# Mutating an antibody Fv against a sulfur carrier protein

The starting design was an antibody Fv of 223 residues, and modelling could not place it on its target with any confidence. That target was the molybdopterin synthase sulfur carrier subunit from Gammaproteobacteria.

Target sequence: MITVLFFAKYRELLGTEQLQLEAESFSSVRDIAQHLSQQGSEWHSIFEQANTMVAVNQKMAKLDSPIQDGDELAFFPPVTGG

Starting design: VH: EVQLEQSGAELMKPGASVKISCKATGYKFTDLDMEWIKQRPGHSLEWIGEILDSDRSTYYNEKVKGKVTFTADASSNTAYMQLSSLTSEDSAVYYCARAHDNNVYWGQGTTLTVSS VL: DIELTQSPATLSVTPGDSVSLSCRASQSVHFFLHWYQQKSHESPRLLIKYIDMLDSGIPSRFSGSGSGTDFTLSINSVETEDFGVYFCQQSFGRSYTFGGGTKLDIK

Predicted structure:
């Protein structure tokens, strides 16, 4: 299982602070972002925003970063919230 | 390079309204997302809120609800903050700020003085 | 709102001294803790983001550490251009907040 966390305005906009995904369906952060963007218009808008940040296991990551079973992803806005 | 240019200092009377502008130059943005911050003399910084032009939403710190309104004009690449029903407690330097390409840009600040 | 408490309020040092500035949060802010420098009559300048990541162009004498609720900004061998006020800021909550600041004075 992969845990995905949402912070700040993303937590408020989506009405959720976390979800669980099956690890075998995803190999990278990008795969997860693409999957989540299909969940609805609010979800799509978050991943279309420039400067959406991602971390894997509390370390800054990139869209092409690999994903393993048990990983924890966090999506959050830039430092200023924008 | 990205720059945020704010409108000039304002001297206002209590009860009036004022509109502060923040123009982005040096880059043409597809959206005009912007943060607004207040700093009273000798005090810390206070986040007022943000406009997320990309999804047509605004978010205000609960402490300023009803006092502040954010707008944006994409054609002029300018964000605005309007303060209404001014009191002496609104006297401060106001900043606009935004992130772009892993950098954070701040305007030069706009000094607002509210005096009877 | 998440309250950030900075200490000390003022710190007087001689160039070459090493110093540590404290920021304590009223609840966990995870890793969403940032540091700014503000010199007199200037806009704030981002120094460190996400606890310990130096912003572009920031000298390596600055470093950040901490976790959860207790955070530290360290300056190794203070230089004369370092004096000013330092603020911590959290971006974990619905409303972002800043600490009260620590003024770094040159003795």
């Amino acid at each position: 299982m992969i845990t995905v966390l949402f912070f700040a305005k993303y937590r408020e906009l989506l009405g959720t602070e976390q979800l669980q995904l099956e690890a075998e369906s995803f190999s990278s952060v990008r795969d997860i972002a693409q999957h989540l963007s299909q969940q609805g218009s609010e979800w799509h808008s978050i991943f279309e925003q420039a400067n959406t940040m991602v971390a894997v296991n509390q370390k800054m990551a990139k869209l092409d970063s690999p994903i393993q079973d048990g990983d924890e992803l966090a999506f959050f806005p830039p430092v200023t919230g924008g | 390079e990205v720059q945020l240019e704010q409108s000039g200092a304002e001297l206002m009377k209590p009860g009036a309204s004022v509109k502060i502008s923040c123009k982005a130059t040096g880059y043409k943005f597809t959206d005009l997302d912007m943060e607004w911050i207040k700093q009273r003399p000798g005090h810390s910084l206070e986040w007022i809120g943000e406009i997320l032009d990309s999804d047509r939403s605004t978010y205000y710190n609960e402490k300023v609800k009803g006092k502040v309104t954010f707008t944006a004009d994409a054609s002029s690449n300018t964000a605005y903050m309007q303060l209404s029903s001014l009191t002496s407690e609104d006297s401060a330097v106001y900043y606009c700020a935004r992130a772009h390409d892993n950098n954070v840009y701040w305007g030069q600040g706009t000094t607002l003085t509210v005096s009877s | 709102d998440i309250e950030l408490t900075q200490s000390p309020a003022t710190l007087s040092v001689t160039p070459g001294d090493s110093v540590s500035l404290s920021c304590r949060a009223s609840q966990s802010v995870h890793f969403f803790l940032h540091w700014y420098q503000q010199k007199s009559h200037e806009s704030p300048r981002l120094l460190i983001k996400y606890i310990d990541m130096l912003d572009s162009g920031i000298p390596s004498r600055f470093s950040g550490s901490g976790s959860g609720t207790d955070f530290t900004l360290s300056i190794n061998s203070v230089e004369t251009e370092d004096f000013g006020v330092y603020f911590c800021q959290q971006s974990f909550g619905r409303s972002y907040t800043f600490g009260g600041g620590t003024k770094l004075d040159i003795k």

All structures here were predicted, and every verdict on binding was computed from them rather than measured. Each variant was made from the best design so far, called the working design, and compared with it. Antibody residues are labelled heavy or light and numbered sequentially along each chain, not by an antibody scheme.

## 1. Heavy L52V/light F32Y

This variant shortened a leucine in CDR-H2 and added a hydroxyl to a phenylalanine in CDR-L1. Without a reliable starting pose, neither old residue had known contacts. The mutated Fv was predicted to bind less readily and was dropped. Its placement was also uncertain, so no contact explained the loss.

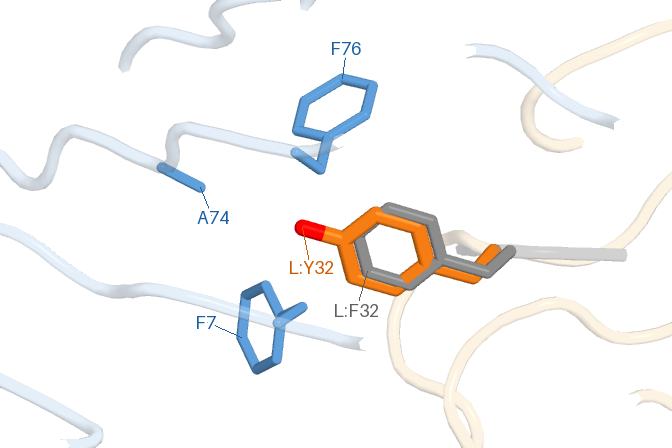
Light F32Y near target F7, A74 and F76, with the old side chain gray, the new one orange and target residues blue. Dashes in these pictures mark polar contacts in a single prediction; the description keeps to bonds found in a majority of the models.

## 2. Light F31Y/Y50Q

A CDR-L1 phenylalanine became tyrosine, and a CDR-L2 tyrosine gave up its ring for a flexible amide. What either had touched was unknown. Predicted affinity stood below that of the working design. The model again settled on no pose, leaving the cause open.

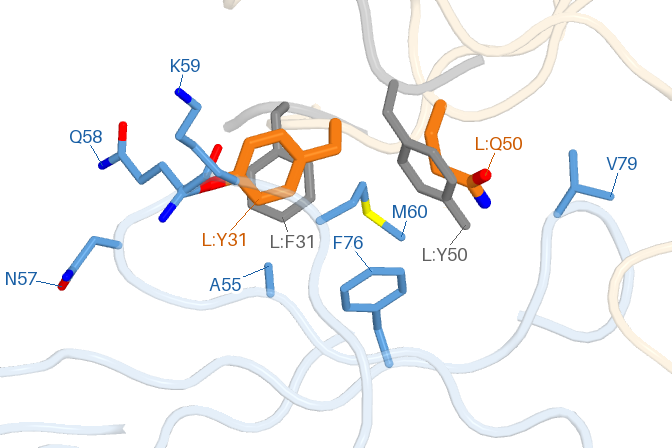
Light Y50Q and F31Y, with target residues including Q58, M60, F76 and V79.

## 3. Light F31W/F92L

Two phenylalanines without assigned contacts changed, to a larger tryptophan in CDR-L1 and an aliphatic leucine in CDR-L3. Computed affinity came out about flat, and the variant was not kept. It did adopt a definite pose, with light W31 against target A55, Q58, A74 and F76, and light L92 against target F7. This suggested a largely hydrophobic surface within the light chain's reach.

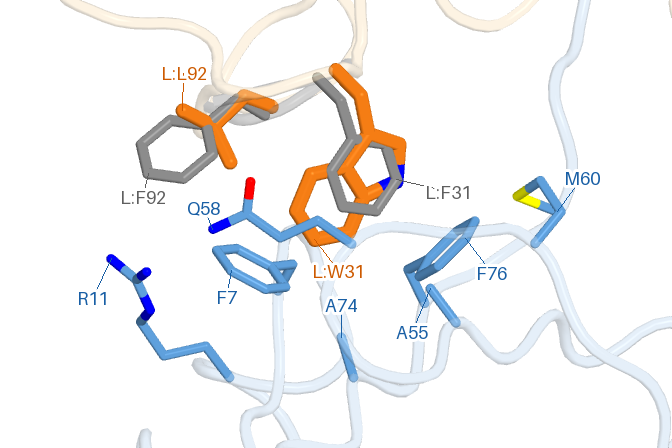
Light F31W/F92L, with target residues including F7, A55, Q58, A74 and F76.

## 4. Light F31Y/S91Y

Tyrosines replaced a phenylalanine in CDR-L1 and a small serine in CDR-L3, neither with known partners. By prediction, this variant probably bound less strongly, and it had no dependable pose. Both variants containing light F31Y had lost ground, but each carried a second mutation that could have been responsible.

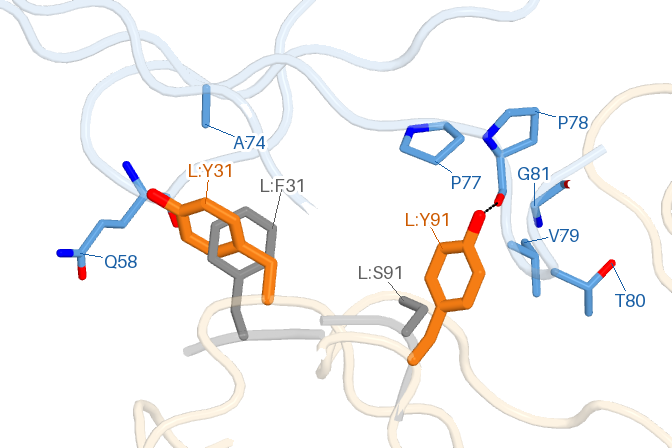
Light F31Y/S91Y, with target Q58, A74 and P77 through G81.

## 5. Heavy D33L/light F92W

A CDR-H1 aspartate became a hydrophobic leucine, and the CDR-L3 phenylalanine grew to tryptophan. Their original contacts were undefined. In terms of predicted binding, the result was roughly on par with the working design, which stayed in place.

Heavy L33 met target G82. Light W92 lay against target F7, A8 and R11, and its backbone hydrogen-bonded to that arginine. Here too, a clearer pose did not amount to an improvement.

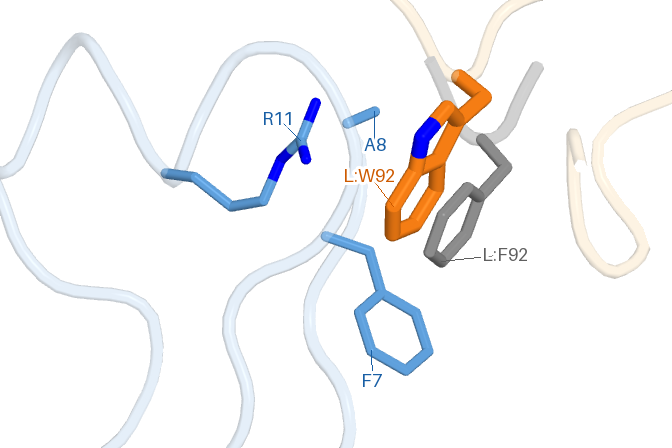
Light F92W beside target F7, A8 and R11.

## 6. Heavy A99V/light Y96S

These mutations added a branched side chain to CDR-H3 and removed a ring from CDR-L3, at positions with no established contacts. As far as modelled binding went, the pair was neutral and was not carried forward. Since neither design could be placed reliably, the tie said little about either position.

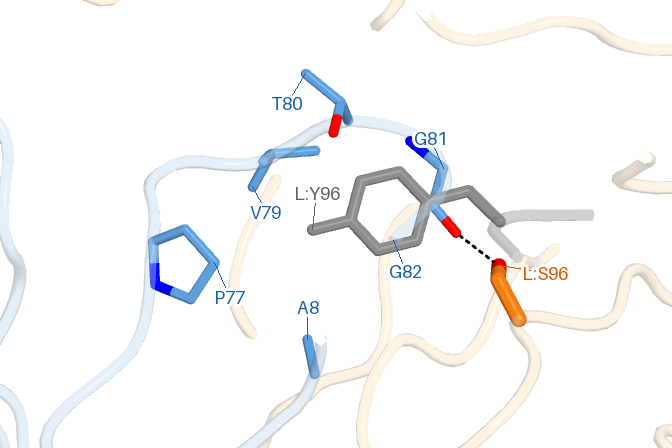
Light Y96S, with target A8, P77 and V79 through G82.

## 7. Heavy D31N/light F32L

A CDR-H1 aspartate became its neutral amide, and a CDR-L1 phenylalanine became leucine. Neither had known partners. The Fv was now predicted to bind far more readily, and it became the working design.

Light L32 nestled against target F7 and F76, two aromatic strand residues, while heavy N31 made no lasting contact. Leucine may have fitted against those rings better than a bulkier aromatic, which would agree with the loss in the light F32Y variant. However, neither mutation was tested alone.

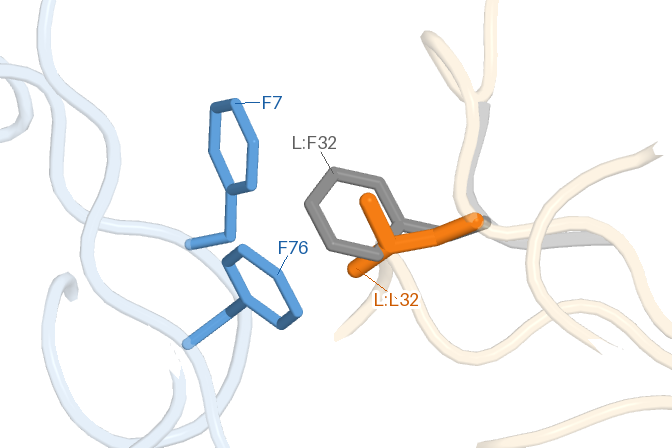
Light F32L beside target F7 and F76.

## 8. Heavy A99N/light H30Y

Heavy A99 in CDR-H3 had touched target P78 and hydrogen-bonded through its backbone to target T80. Light H30 in CDR-L1 had rested on target F7. After mutation, predicted affinity stood above that of the working design, and both changes were kept.

Heavy N99 still met target P78 and formed hydrogen bonds to target T80 and the G81 backbone. Light Y30 covered target L5 as well as F7. Elsewhere, light R94 gained a salt bridge to target E12, and light F92 lost its backbone bond to target R11. An amide plausibly suited the polar groups of the target's C-terminal tail, and a larger ring its hydrophobic strand.

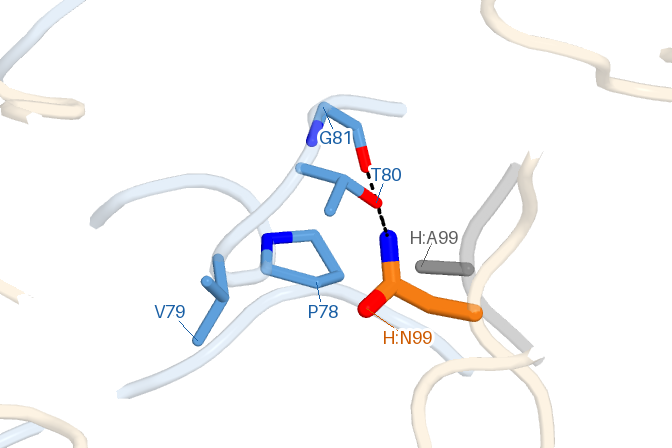
Heavy A99N beside target P78, V79, T80 and G81.

## 9. Heavy D55G/light Y50N

Heavy D55 in CDR-H2 had only grazed target Q49, whereas light Y50 had lain across target M60, F76 and V79. Computed affinity went down, and the variant was discarded.

Heavy G55 had no stable partner, and light N50 just reached target M60 and V79. Contacts around the tail shifted too, with heavy E50 and L52 releasing target G82. Losing the tyrosine's broad hydrophobic cover was a likely cause, though the glycine may have contributed.

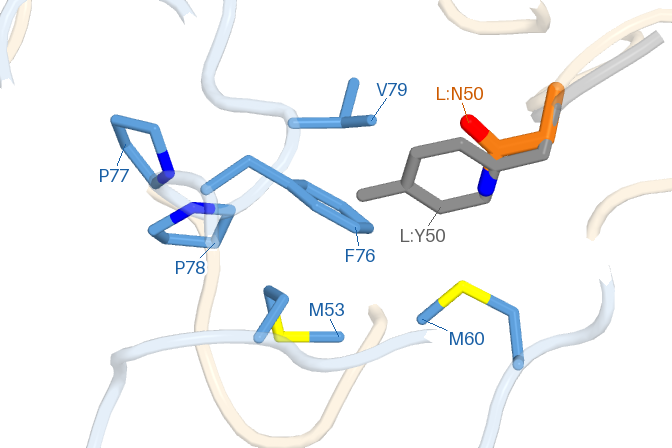
Light Y50N, with target residues including M60, F76 and V79.

## 10. Heavy L52D/light F92L

Heavy L52 had contacted target G82. Light F92 had leaned on target F7 and shared a backbone-to-backbone hydrogen bond with target A8. The variant was expected to bind less strongly.

Light L92 preserved both interactions, and heavy D52 formed a salt bridge with target K9. That bridge may not have repaid the loss of nonpolar packing, since charged groups are costly to strip of water.

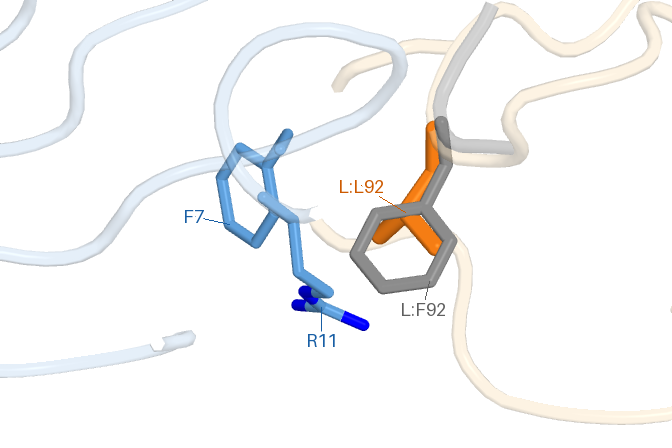
Light F92L near target F7 and R11.

## 11. Light Y50S/R94L

Light Y50 had covered target M60, F76 and V79. Light R94 in CDR-L3 had lain along target helix residues K9 and E12, pairing its charge with the glutamate. In predicted binding, the variant was far inferior to the working design.

Light S50 merely brushed target M60, and light L94 touched target E12 without a salt bridge. Serine was probably too small to stand in for the ring, although this pair alone could not separate the two effects.

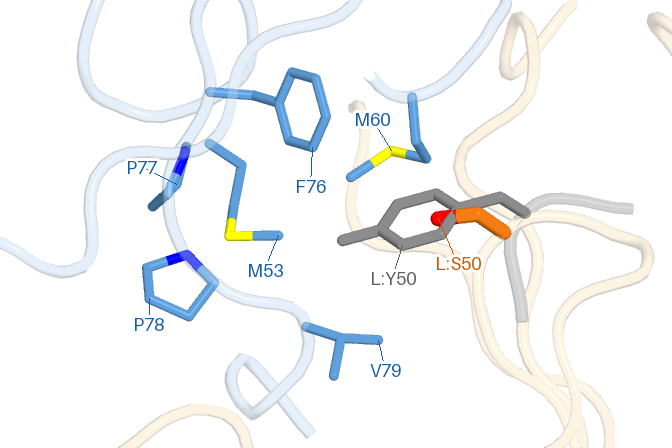
Light Y50S, with target residues including M60, F76 and V79.

## 12. Heavy R98G/light Y50N

Heavy R98 in CDR-H3 had made glancing contact with target T80, and light Y50 had spanned target M60, F76 and V79. For modelled binding, the pair was detrimental.

Heavy G98 held no steady contact, and light N50 only skimmed the tyrosine's former partners. Heavy D33 gained a salt bridge to target K9, while the tail both gained and lost hydrogen bonds. A second loss with light Y50N, alongside a different mutation, strengthened the case that the ring mattered.

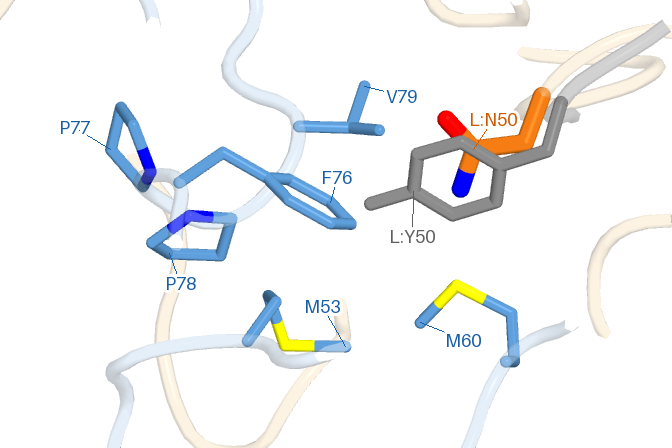
Light Y50N, with target M53, M60 and F76 through V79.

## 13. Heavy N102Y/light F92Y

Heavy N102 in CDR-H3 had just reached target M53. Light F92 had contacted target F7 and the A8 backbone. With tyrosine at both positions, the Fv was predicted to bind less readily.

Heavy Y102 and light Y50 now both pressed on target M53. Light Y92 kept the old interactions and added a hydrogen bond from its backbone to target R11. These added contacts did not explain the decline.

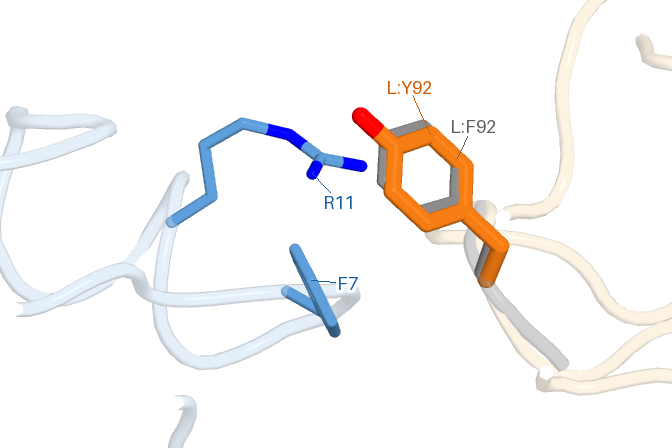
Light F92Y beside target F7 and R11.

## 14. Light Y30M/Y96S

Light Y30 had covered target L5 and F7, and light Y96 had supported target T80 and G81. Predicted affinity after these mutations stood far below that of the working design.

Light M30 kept both partners and added target Q58. Light S96 met target G82 instead, and the heavy chain's tail contacts rearranged. Either ring may have supplied a shape that its replacement could not. Light Y96S had appeared in a neutral pair earlier, but in a design with no defined pose to disturb.

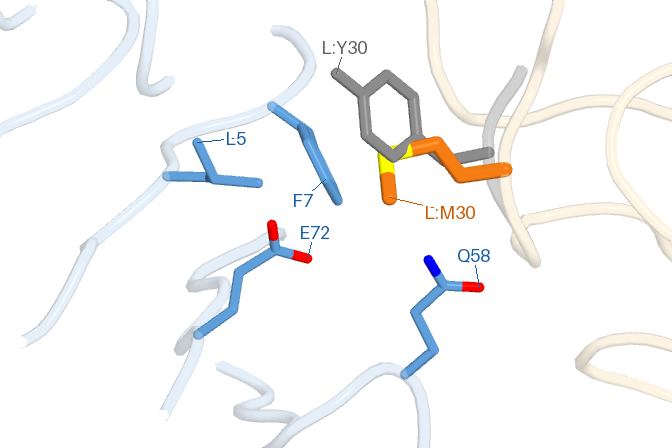
Light Y30M, with target L5, F7, Q58 and E72.

## 15. Light F92A/G93Q

In CDR-L3, light F92 had rested on target F7 and bonded to the A8 backbone, while light G93 had grazed target A8. Computed affinity went up, and this variant became the working design.

Light A92 gave up target F7 but kept the backbone bond, and light Q93 lightly touched target A8 and R11. Target G82 moved from heavy E50 and L52 to heavy I37 and W47, and heavy E35 hydrogen-bonded to target T80. The ring thus appeared dispensable. A better-seated tail may have helped, but a similar shift had accompanied the previous variant's large loss, so the cause remained uncertain.

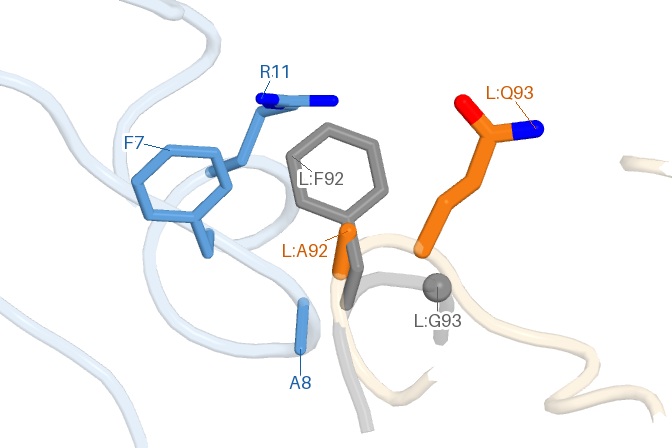
Light F92A/G93Q beside target F7, A8 and R11.

## 16. Light Y50G/R94F

In the new working design, light Y50 had covered target M60, F76 and V79 and hydrogen-bonded to the V79 backbone. Light R94 had touched target K9 and formed a salt bridge with target E12. The model indicated that this variant probably bound far less strongly.

Light G50 lost hold of the target, while light F94 lay against target A8, K9 and E12. The salt bridge between heavy D55 and target K9 also disappeared. The missing tyrosine was again the likeliest cause.

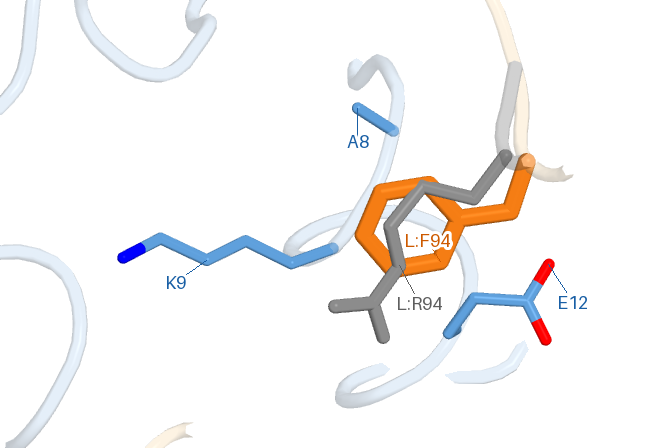
Light R94F beside target A8, K9 and E12.

## 17. Light M53E/R94L

Light M53 in CDR-L2 had touched target M60, and light R94 had engaged target K9 and E12. Predicted binding was about on par with the working design, which was retained.

Light E53 had no stable contact, light L94 met target A8, K9 and E12, and heavy Y59 reached target K9. Nonpolar packing may have offset the lost salt bridge. Tolerance of light R94L here pointed to light Y50S as the main problem in variant 11.

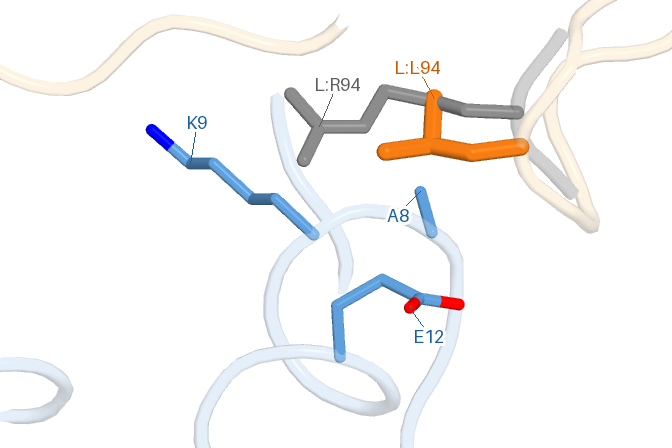
Light R94L beside target A8, K9 and E12.

## 18. Heavy L32N/H100Y

Neither heavy L32 in CDR-H1 nor heavy H100 in CDR-H3 had touched the target consistently. As far as computed binding went, the pair was neutral, and it was not kept.

Heavy N32 grazed target N51, heavy Y100 found no steady partner, and the salt bridge to target K9 passed from heavy D55 to heavy D33. Both mutated positions were probably too peripheral to matter much.

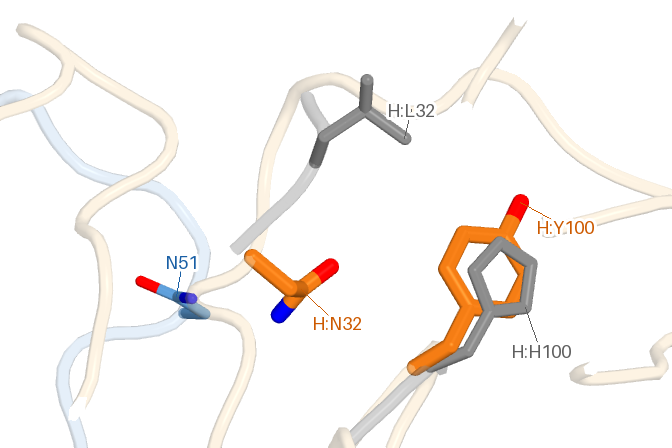
Heavy L32N/H100Y with target N51, the old binder laid onto the new pose.

## The final design

The best design was variant 15, carrying heavy D31N/A99N and light H30Y/F32L/F92A/G93Q. It had a confidently modelled interface and was predicted to bind far better than the start.

Final sequence: VH: EVQLEQSGAELMKPGASVKISCKATGYKFTNLDMEWIKQRPGHSLEWIGEILDSDRSTYYNEKVKGKVTFTADASSNTAYMQLSSLTSEDSAVYYCARNHDNNVYWGQGTTLTVSS VL: DIELTQSPATLSVTPGDSVSLSCRASQSVYFLLHWYQQKSHESPRLLIKYIDMLDSGIPSRFSGSGSGTDFTLSINSVETEDFGVYFCQQSAQRSYTFGGGTKLDIK

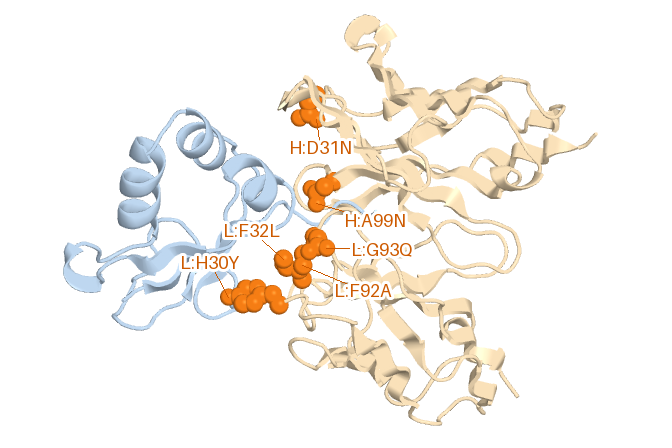
The whole final complex, with the target pale blue, the binder pale orange and side chains that differ from the start as orange spheres.

## What the predictions favored

Because mutations came in pairs, preferences at single positions remained inferences. The predictions favored hydrophobic cover for target L5, F7, A55, M60, A74 and F76, supplied by rings at light 30, 31 and 50 and a compact leucine at light 32. Light Y50 had the strongest support, since every variant that replaced it fared worse.

The target's tail, V79 through G82, lay between the two chains. There the favored design offered hydrogen-bonding side chains at heavy E35 and N99 and light Y36 and Q89, with packing from heavy I37, W47, V104 and W106 and light Y96 and F98.

Near the target's helix, alanine sufficed at light 92, whose backbone bonded to target A8. Light R94 and heavy D55 paired with target E12 and K9 respectively, though both salt bridges appeared replaceable.

The predictions argued against small or non-aromatic polar residues at light 50, and against removing the rings at light 30 and 96 together. More tentatively, they disfavored tyrosine at light 31 or 32, valine or aspartate at heavy 52, and paired tyrosines at heavy 102 and light 92.